Researcher: The target is the DNA repair protein RecO from Candidatus Woesebacteria.

Target sequence: MSRSSFSTEGIVLARKNYGEADRLLTIFSRHYGKIFLLAKGVRKPKSRKRGHIEIFSRVRFSFAKNDNFVLMNEAELIDSYQQIRTNLKKATLSYYFVEVITKIIPGEEKHEELYNKLIEYLQHLKSSSKLKLLRLNFVEEVLVLLGYWPRGKVFMDADRVLDAVLERQINSKRVGEKILH

Starting binder sequence: ESEKEELKKLIKAFFEFIEEGKSPKEFLAYLSEKKPPLFSFFKKIMKKHGVSLEDYFSNSKSFILYLISLFIDLD

Modelled complex:
Amino acid sequence: MSRSSFSTEGIVLARKNYGEADRLLTIFSRHYGKIFLLAKGVRKPKSRKRGHIEIFSRVRFSFAKNDNFVLMNEAELIDSYQQIRTNLKKATLSYYFVEVITKIIPGEEKHEELYNKLIEYLQHLKSSSKLKLLRLNFVEEVLVLLGYWPRGKVFMDADRVLDAVLERQINSKRVGEKILH
Amino acid sequence: ESEKEELKKLIKAFFEFIEEGKSPKEFLAYLSEKKPPLFSFFKKIMKKHGVSLEDYFSNSKSFILYLISLFIDLD
Repeated sequence: MSRSSFSTEGIVLARKNYGEADRLLTIFSRHYGKIFLLAKGVRKPKSRKRGHIEIFSRVRFSFAKNDNFVLMNEAELIDSYQQIRTNLKKATLSYYFVEVITKIIPGEEKHEELYNKLIEYLQHLKSSSKLKLLRLNFVEEVLVLLGYWPRGKVFMDADRVLDAVLERQINSKRVGEKILH
Repeated sequence: ESEKEELKKLIKAFFEFIEEGKSPKEFLAYLSEKKPPLFSFFKKIMKKHGVSLEDYFSNSKSFILYLISLFIDLD
């Protein structure tokens, strides 16, 4: 049985402590969509390369699939977005971006254009002072890029469109869960 | 305290909570136990928007997105 090893970059969407020294990560990767990973030993005091992968950090990493788990092997921080983290509103907007991505992508399909858009907006956020406008522009571009809104058509209420899209996906999961139970 | 300041405190508490590696689903229980004034404020906002505890637990991330957008858009 052959093992596969993969390399990519991604944005950390979520993390959760696991046991004494490990973390479970959700990463939106450039080449493999959303990946759910076990990062072993990253909470140990001596873990210098993996220990502080934060939500919305950009990382380069390798991973391997085992029978039961997807394991993160190597990781290198590309950008922690520290300039953003020192400003509460900017950090909050970065979290908003990754939460929208988390919710709007239903599976593990590759979404390289969406990944590039997320990177673009995180970079723009470093120097932006018009956060409400940046937030709304992000929502509009994501909806257009994913085919939920026609390109060039003016939004009357982008938040309402986003809510409808996200609610439809949540409701589809709930109906499926009820049928299977 | 003004609603703007309470929302700011709530957002700060949320970030501290998730940066410790804890699940967002556990946030409401955390507030109830450790930060009763913020818990009261969170419940006030939920009631204002017609969100029950049952609705919150089934849609917690969606309501949190709404709270965040309120915070971003205030200024």

Modeller: Every structure and effect here is a prediction, and none rests on measured binding.

Researcher: The first variant is S69→K/I72→V, in binder helix 5. S69 rests on the target's R135, and I72 on its K89, T92, L93, L131 and R135. Is the pair expected to enhance or reduce affinity?

Modeller: It is expected to enhance it, and becomes the baseline. K69 still lies against R135, and V72 keeps the isoleucine's partners except K89. The smaller branched side chain may fit this partly hydrophobic site more comfortably, but either substitution could be responsible.

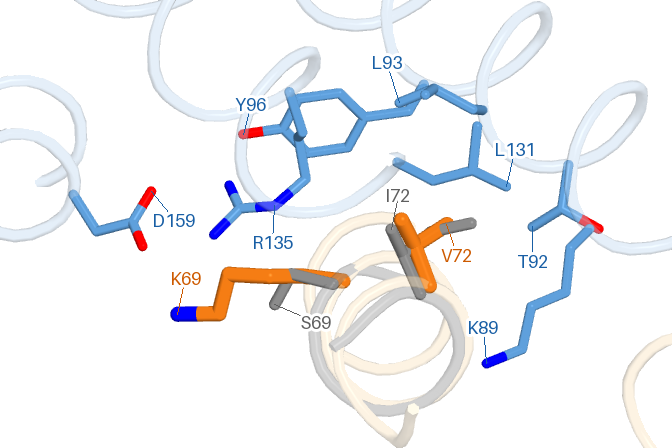
S69→K/I72→V near target T92, L93, L131 and R135, with old side chains gray, new ones orange and target residues blue. Only one of the repeated predictions is pictured each time, with dashes for its possible hydrogen bonds; only those that persist from model to model count as bonds in the text.

Researcher: Next is I18→R/F71→Y. In binder helix 1, I18 touches target Y95, while F71 in helix 5 covers target L88, K89 and T92. Does predicted binding go down?

Modeller: No, it stays about level, and the baseline stands. R18 only grazes target I55 and Y95. Y71 keeps the same partners, probably because the aromatic ring is preserved.

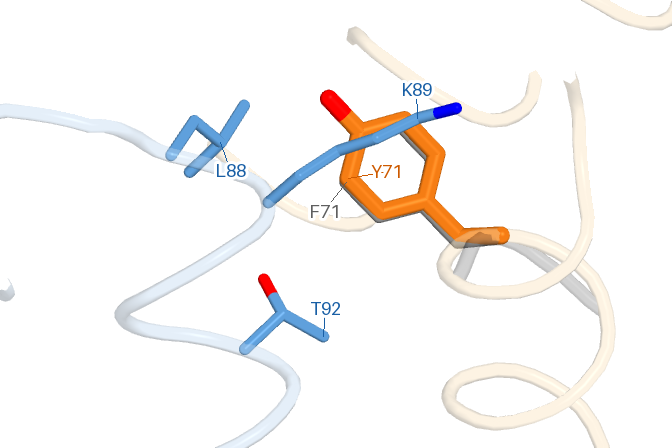
F71→Y beside target L88, K89 and T92.

Researcher: F71→M/D75→V replaces that ring and the binder's terminal aspartate, which forms a salt bridge with target K89. Does it gain or lose predicted affinity?

Modeller: It loses affinity in the prediction. M71 merely brushes target T92, and V75 trades the salt bridge for packing and a backbone hydrogen bond with K89. Losing the ring's broad surface, the charge pair or both could explain it.

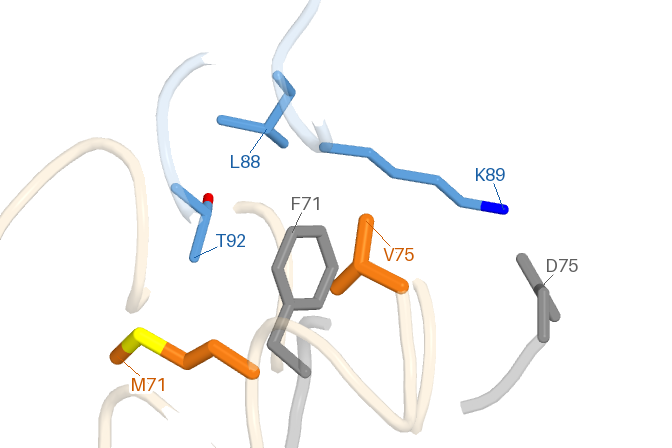
F71→M/D75→V near target L88, K89 and T92.

Researcher: In K8→E/K61→H, binder K8 leans on target L88 from helix 1, and loop residue K61 has no lasting contact. Does this improve predicted binding?

Modeller: No, it is roughly neutral and isn't kept. E8 still touches L88, suggesting that this contact depends little on charge. H61 reaches target K103 without evident benefit.

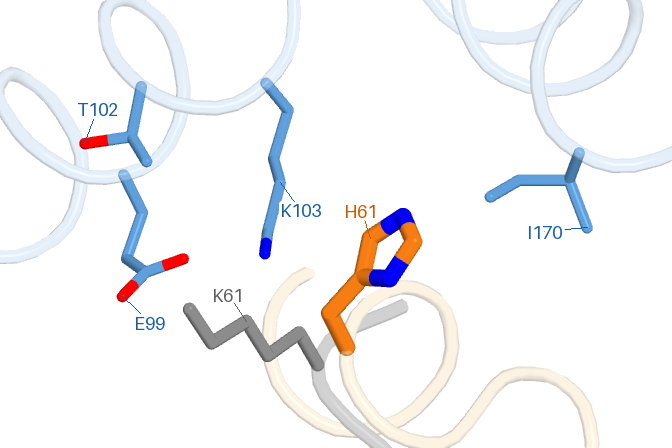
K61→H near target E99, T102, K103 and I170.

Researcher: K12→E/F71→Y alters binder K12, another helix 1 neighbour of target L88, and the ring over target L88, K89 and T92. Would predicted binding be unaffected?

Modeller: Yes, essentially, so the baseline stays. Both new residues keep the old contacts. Glutamate, like lysine, has methylene groups that can lie against a leucine, which may be all position 12 needs.

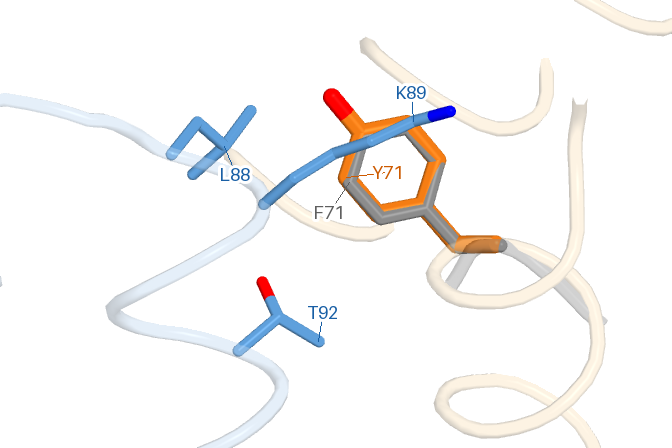
F71→Y against target L88, K89 and T92.

Researcher: Now K69→R/D73→K, in binder helix 5. K69 lies on target R135. D73 forms a salt bridge with that arginine, touches target K132 and sits near the like-charged target D159. Is the expected effect enhancing or reducing?

Modeller: It is expected to be reducing. The binder shifts, and R69 pairs with target D159 and D163 but brings positive charge close to R135. K73 loses steady contact altogether. Lysine probably suits the K132 and R135 patch poorly, and the new salt bridges don't appear to compensate.

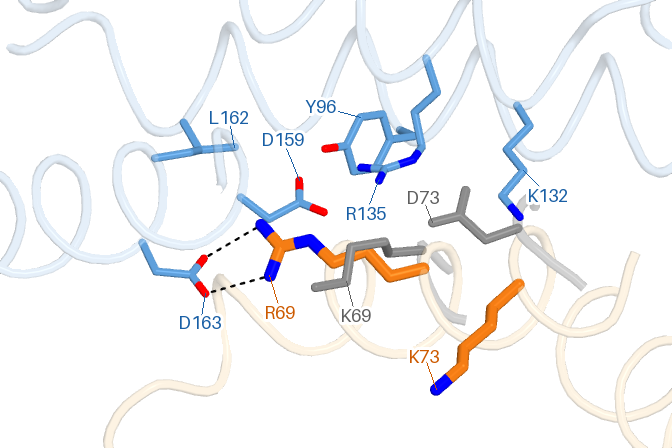
K69→R/D73→K near target K132, R135, D159 and D163.

Researcher: I68→R/V72→R changes the same helix. I68 sits on target T92, Y95 and Y96, and V72 on target T92, L93, L131 and R135. Does modelled binding fall?

Modeller: Yes, it falls sharply, and the binder moves. R68 hydrogen-bonds to Y96 and pairs with target D159 and D163, close to R135, while R72 finds no stable partner. Long charged side chains probably cannot replace the nonpolar packing at the centre of the interface.

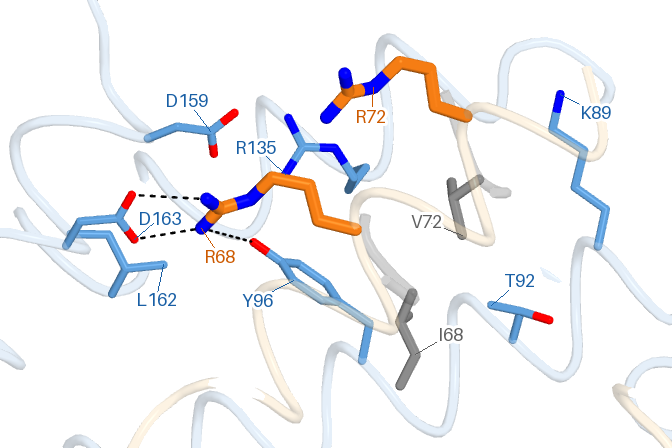
I68→R/V72→R near target T92, Y96, R135, D159 and D163.

Researcher: With N59→Y/V72→M, the binder changes a loop asparagine that grazes target K103 and I170, and the valine on target T92, L93, L131 and R135. Is predicted affinity gained or lost?

Modeller: It is lost. Y59 makes a backbone hydrogen bond to K103 and rests on I170. M72 keeps L131 but leaves its other partners for target K89 and K132. Hydrophobicity alone may be insufficient at 72 without a compact shape, though the tyrosine could also contribute.

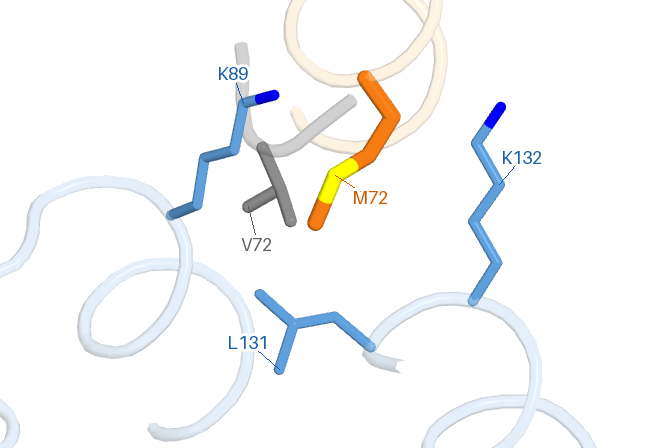
V72→M near target K89, L131 and K132, with the old binder laid onto the new pose.

Researcher: Take G21→R/F71→L. Binder G21, in the loop after helix 1, shares a backbone hydrogen bond with target N17, and F71 covers target L88, K89 and T92. Does computed binding improve?

Modeller: No, it gets much worse. R21 lies along target R15 and K16, bonding to the R15 backbone instead of N17, and L71 hardly reaches K89 and T92. A side chain at 21 may disturb the close approach to the target's strand, while leucine seems a poor replacement for the ring.

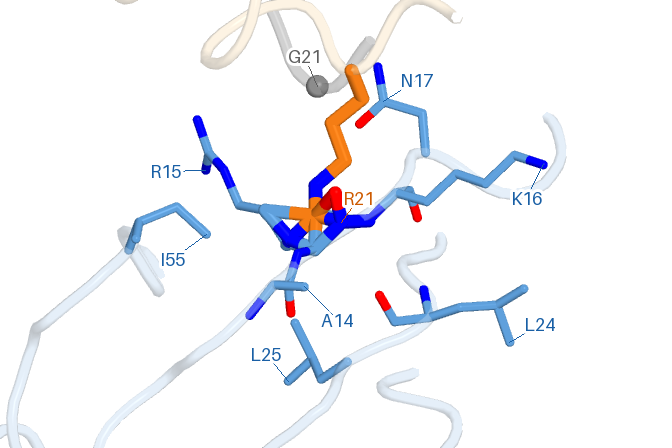
G21→R beside target R15, K16 and N17.

Researcher: F15→L/E19→Q lies in binder helix 1. F15 contacts target L88, T92 and Y95, and E19 has a backbone hydrogen bond to target R15. Would this leave predicted binding unchanged?

Modeller: No, it is predicted to rise, and this becomes the baseline. L15 sits on target A91, T92 and Y95, Q19 keeps the hydrogen bond, and binder I18 now touches target I55. Leucine may fit more snugly, or glutamine may avoid repulsion from nearby target E54; the two effects can't be separated.

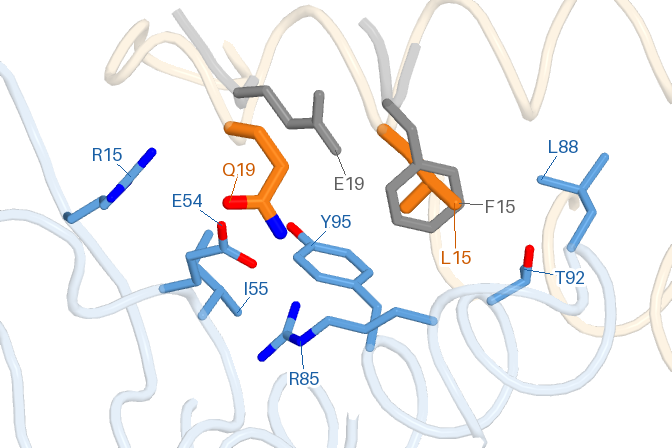
F15→L/E19→Q near target R15, E54, I55, L88, T92 and Y95.

Researcher: N59→V/K61→M changes two binder loop residues with only faint contacts, N59 with target I170 and K61 with target E99, T102 and K103. Should we expect enhanced or reduced affinity?

Modeller: Greatly reduced. V59 has no lasting contact, and M61 settles on E99 and K103. Helix 1 of the binder also loses packing against target I55, A91 and Y95. The local contacts don't explain so large a drop, though valine might distort a loop shape that asparagine allows.

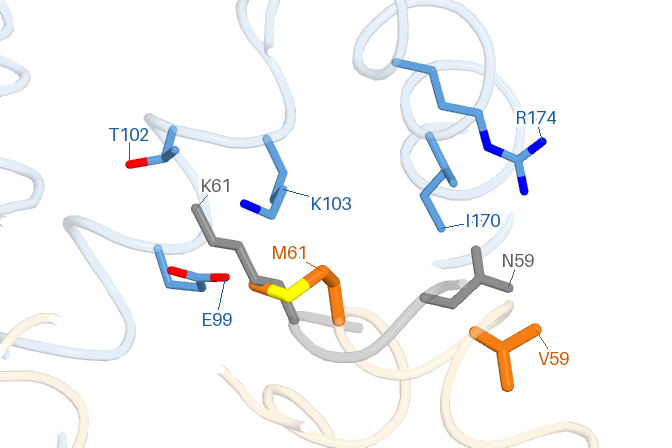
N59→V/K61→M near target E99, T102, K103 and I170.

Researcher: In S58→I/F71→Y, S58 of binder helix 4 hydrogen-bonds to target R174, and F71 lies over target L88, K89 and T92. Is binding predicted to drop?

Modeller: No, it holds about level, and the baseline is retained. I58 makes no steady contact, so that hydrogen bond looks dispensable. Y71 again preserves the ring's packing.

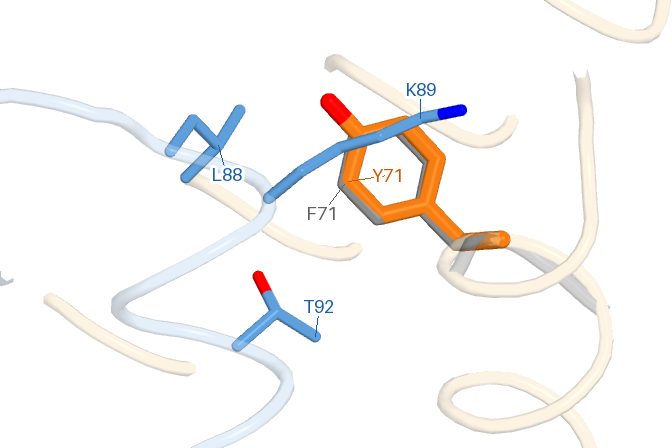
F71→Y next to target L88, K89 and T92.

Researcher: S62→D/F71→H swaps the same ring and a binder loop serine that just brushes target K103 and I170. Does modelled affinity go up or down?

Modeller: It goes down. D62 forms a salt bridge with K103 and touches I170, but H71 keeps only target K89 and T92, losing L88. A smaller, more polar ring probably covers that leucine poorly, although the aspartate may share the cost.

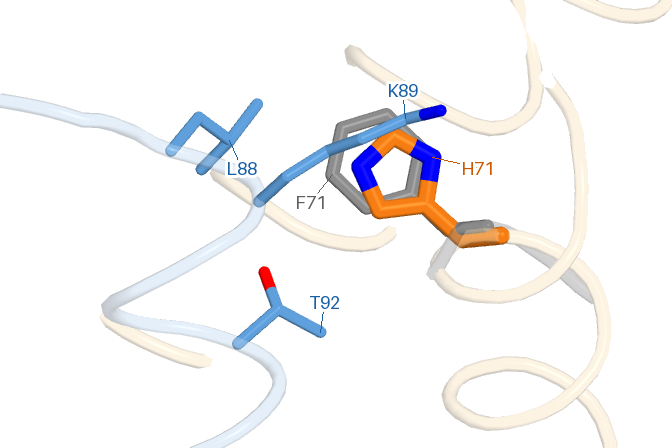
F71→H beside target L88, K89 and T92.

Researcher: G21→W/D73→N replaces the binder glycine bonded to target N17's backbone and the aspartate paired with target R135. Does it improve predicted binding?

Modeller: No, it worsens it. W21 spreads over target R15, K16, R23 and L25, but the N17 bond disappears. N73 touches target K132, with a backbone hydrogen bond, and has no salt bridge. The added surface apparently fails to make up for what is lost, as in the earlier variants at 21 and 73.

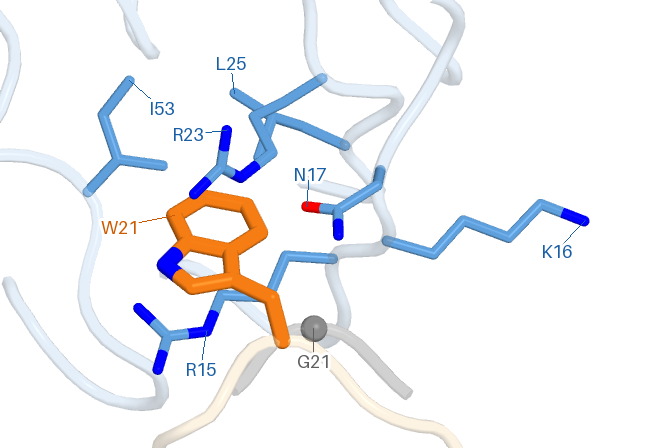
G21→W near target R15, K16, N17, R23 and L25.

Researcher: Consider I18→R/I68→M. Binder I18 now touches target I55, and I68 sits on target T92, Y95 and Y96. Is it true that predicted binding would be unaffected?

Modeller: No, it is expected to strengthen, making this the baseline. R18 lies on Y95 and forms a salt bridge with target E99. M68 keeps the isoleucine's partners and also reaches E99, while binder G21 bonds to target R15's backbone instead of N17's. Since I18→R brought no gain alongside F71→Y, its salt bridge may depend on the methionine or the intervening helix 1 substitutions.

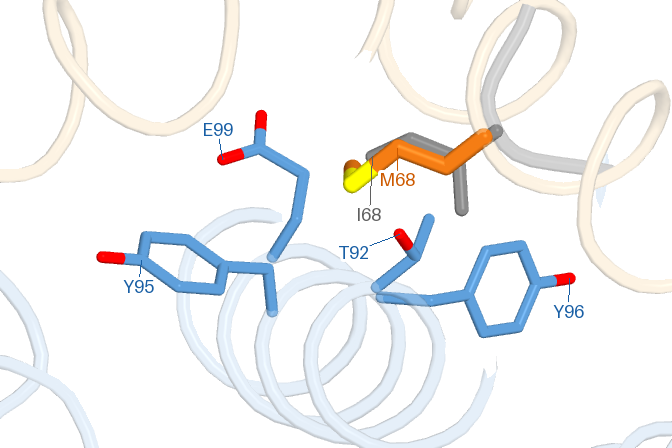
I68→M against target T92, Y95, Y96 and E99.

Researcher: In E3→D/K61→E, neither binder residue, one in helix 1 and one in a loop, has a steady target contact. Is the predicted effect enhancing or reducing?

Modeller: Neither, so the baseline remains. D3 stays clear of the target, and E61 touches target K103 without forming a salt bridge. Both positions are probably too peripheral for these polar swaps to matter.

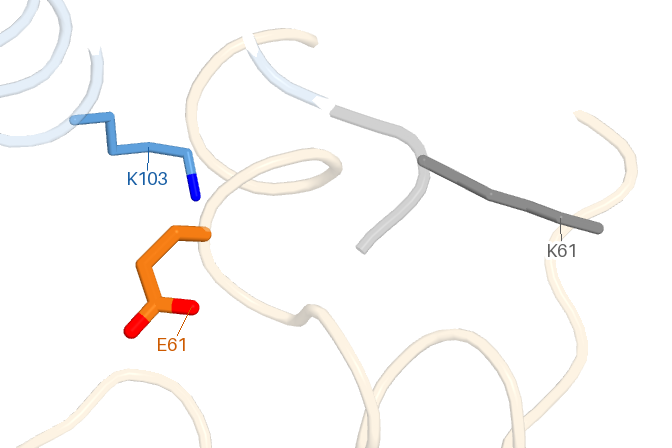
K61→E near target K103, with the old binder laid onto the new pose.

Researcher: G21→D/V72→E changes the binder glycine bonded to target R15's backbone and the valine on target T92, L93, L131 and R135. Does computed binding decline?

Modeller: Yes, it declines. D21 only skims target R15 and K16. E72 pairs with R135 and touches target K132, but gives up T92, L93 and L131. A salt bridge seems poor compensation for that packing and the lost backbone bond.

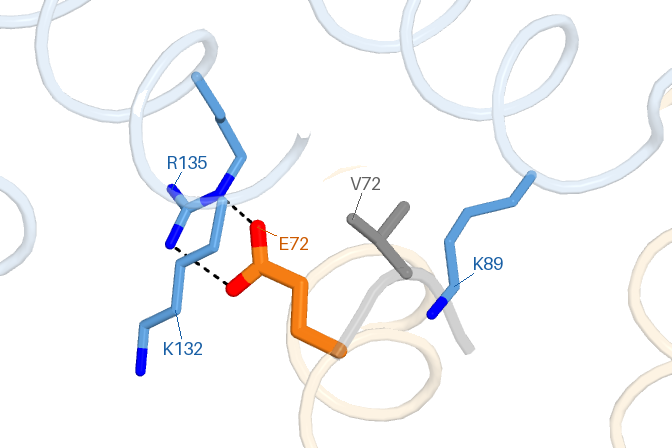
V72→E near target K89, K132 and R135, with the old binder laid onto the new pose.

Researcher: Which design comes out best overall?

Modeller: The one carrying F15→L/I18→R/E19→Q/I68→M/S69→K/I72→V, which is predicted to bind far better than the start, with a confidently modelled interface.

Its sequence is: ESEKEELKKLIKAFLEFRQEGKSPKEFLAYLSEKKPPLFSFFKKIMKKHGVSLEDYFSNSKSFILYLMKLFVDLD

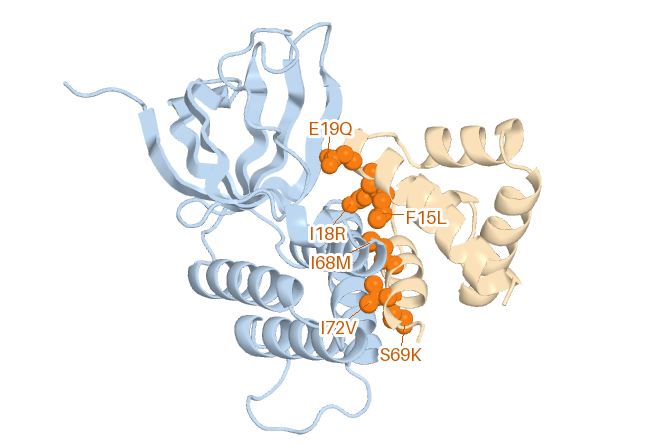
The whole final complex, with the target pale blue, the binder pale orange and side chains that differ from the start as orange spheres.

Researcher: What does this target want from a binder?

Modeller: The predictions favor nonpolar packing on the target's helical surface around L88, T92, L93, Y95, Y96 and L131, supplied by binder positions 11, 15, 65, 68, 71 and 72. They favor leucine at 15, methionine at 68, phenylalanine or tyrosine at 71, and compact valine at 72. Around that core, the best design uses R18 against target E99, K69 against target D159 and D73 against target R135, with Q19 and G21 hydrogen-bonding to target R15. Binder positions 3, 8, 12, 58 and 61 appear to tolerate some change.

Substitutions came in pairs, so individual roles remain inferences. Still, the predictions argue against charges at binder positions 68 or 72, methionine, leucine or histidine at 71, a side chain at 21, removing the acid at 73, and hydrophobic replacements at 59. New salt bridges repeatedly fail to rescue predicted binding when central packing is lost.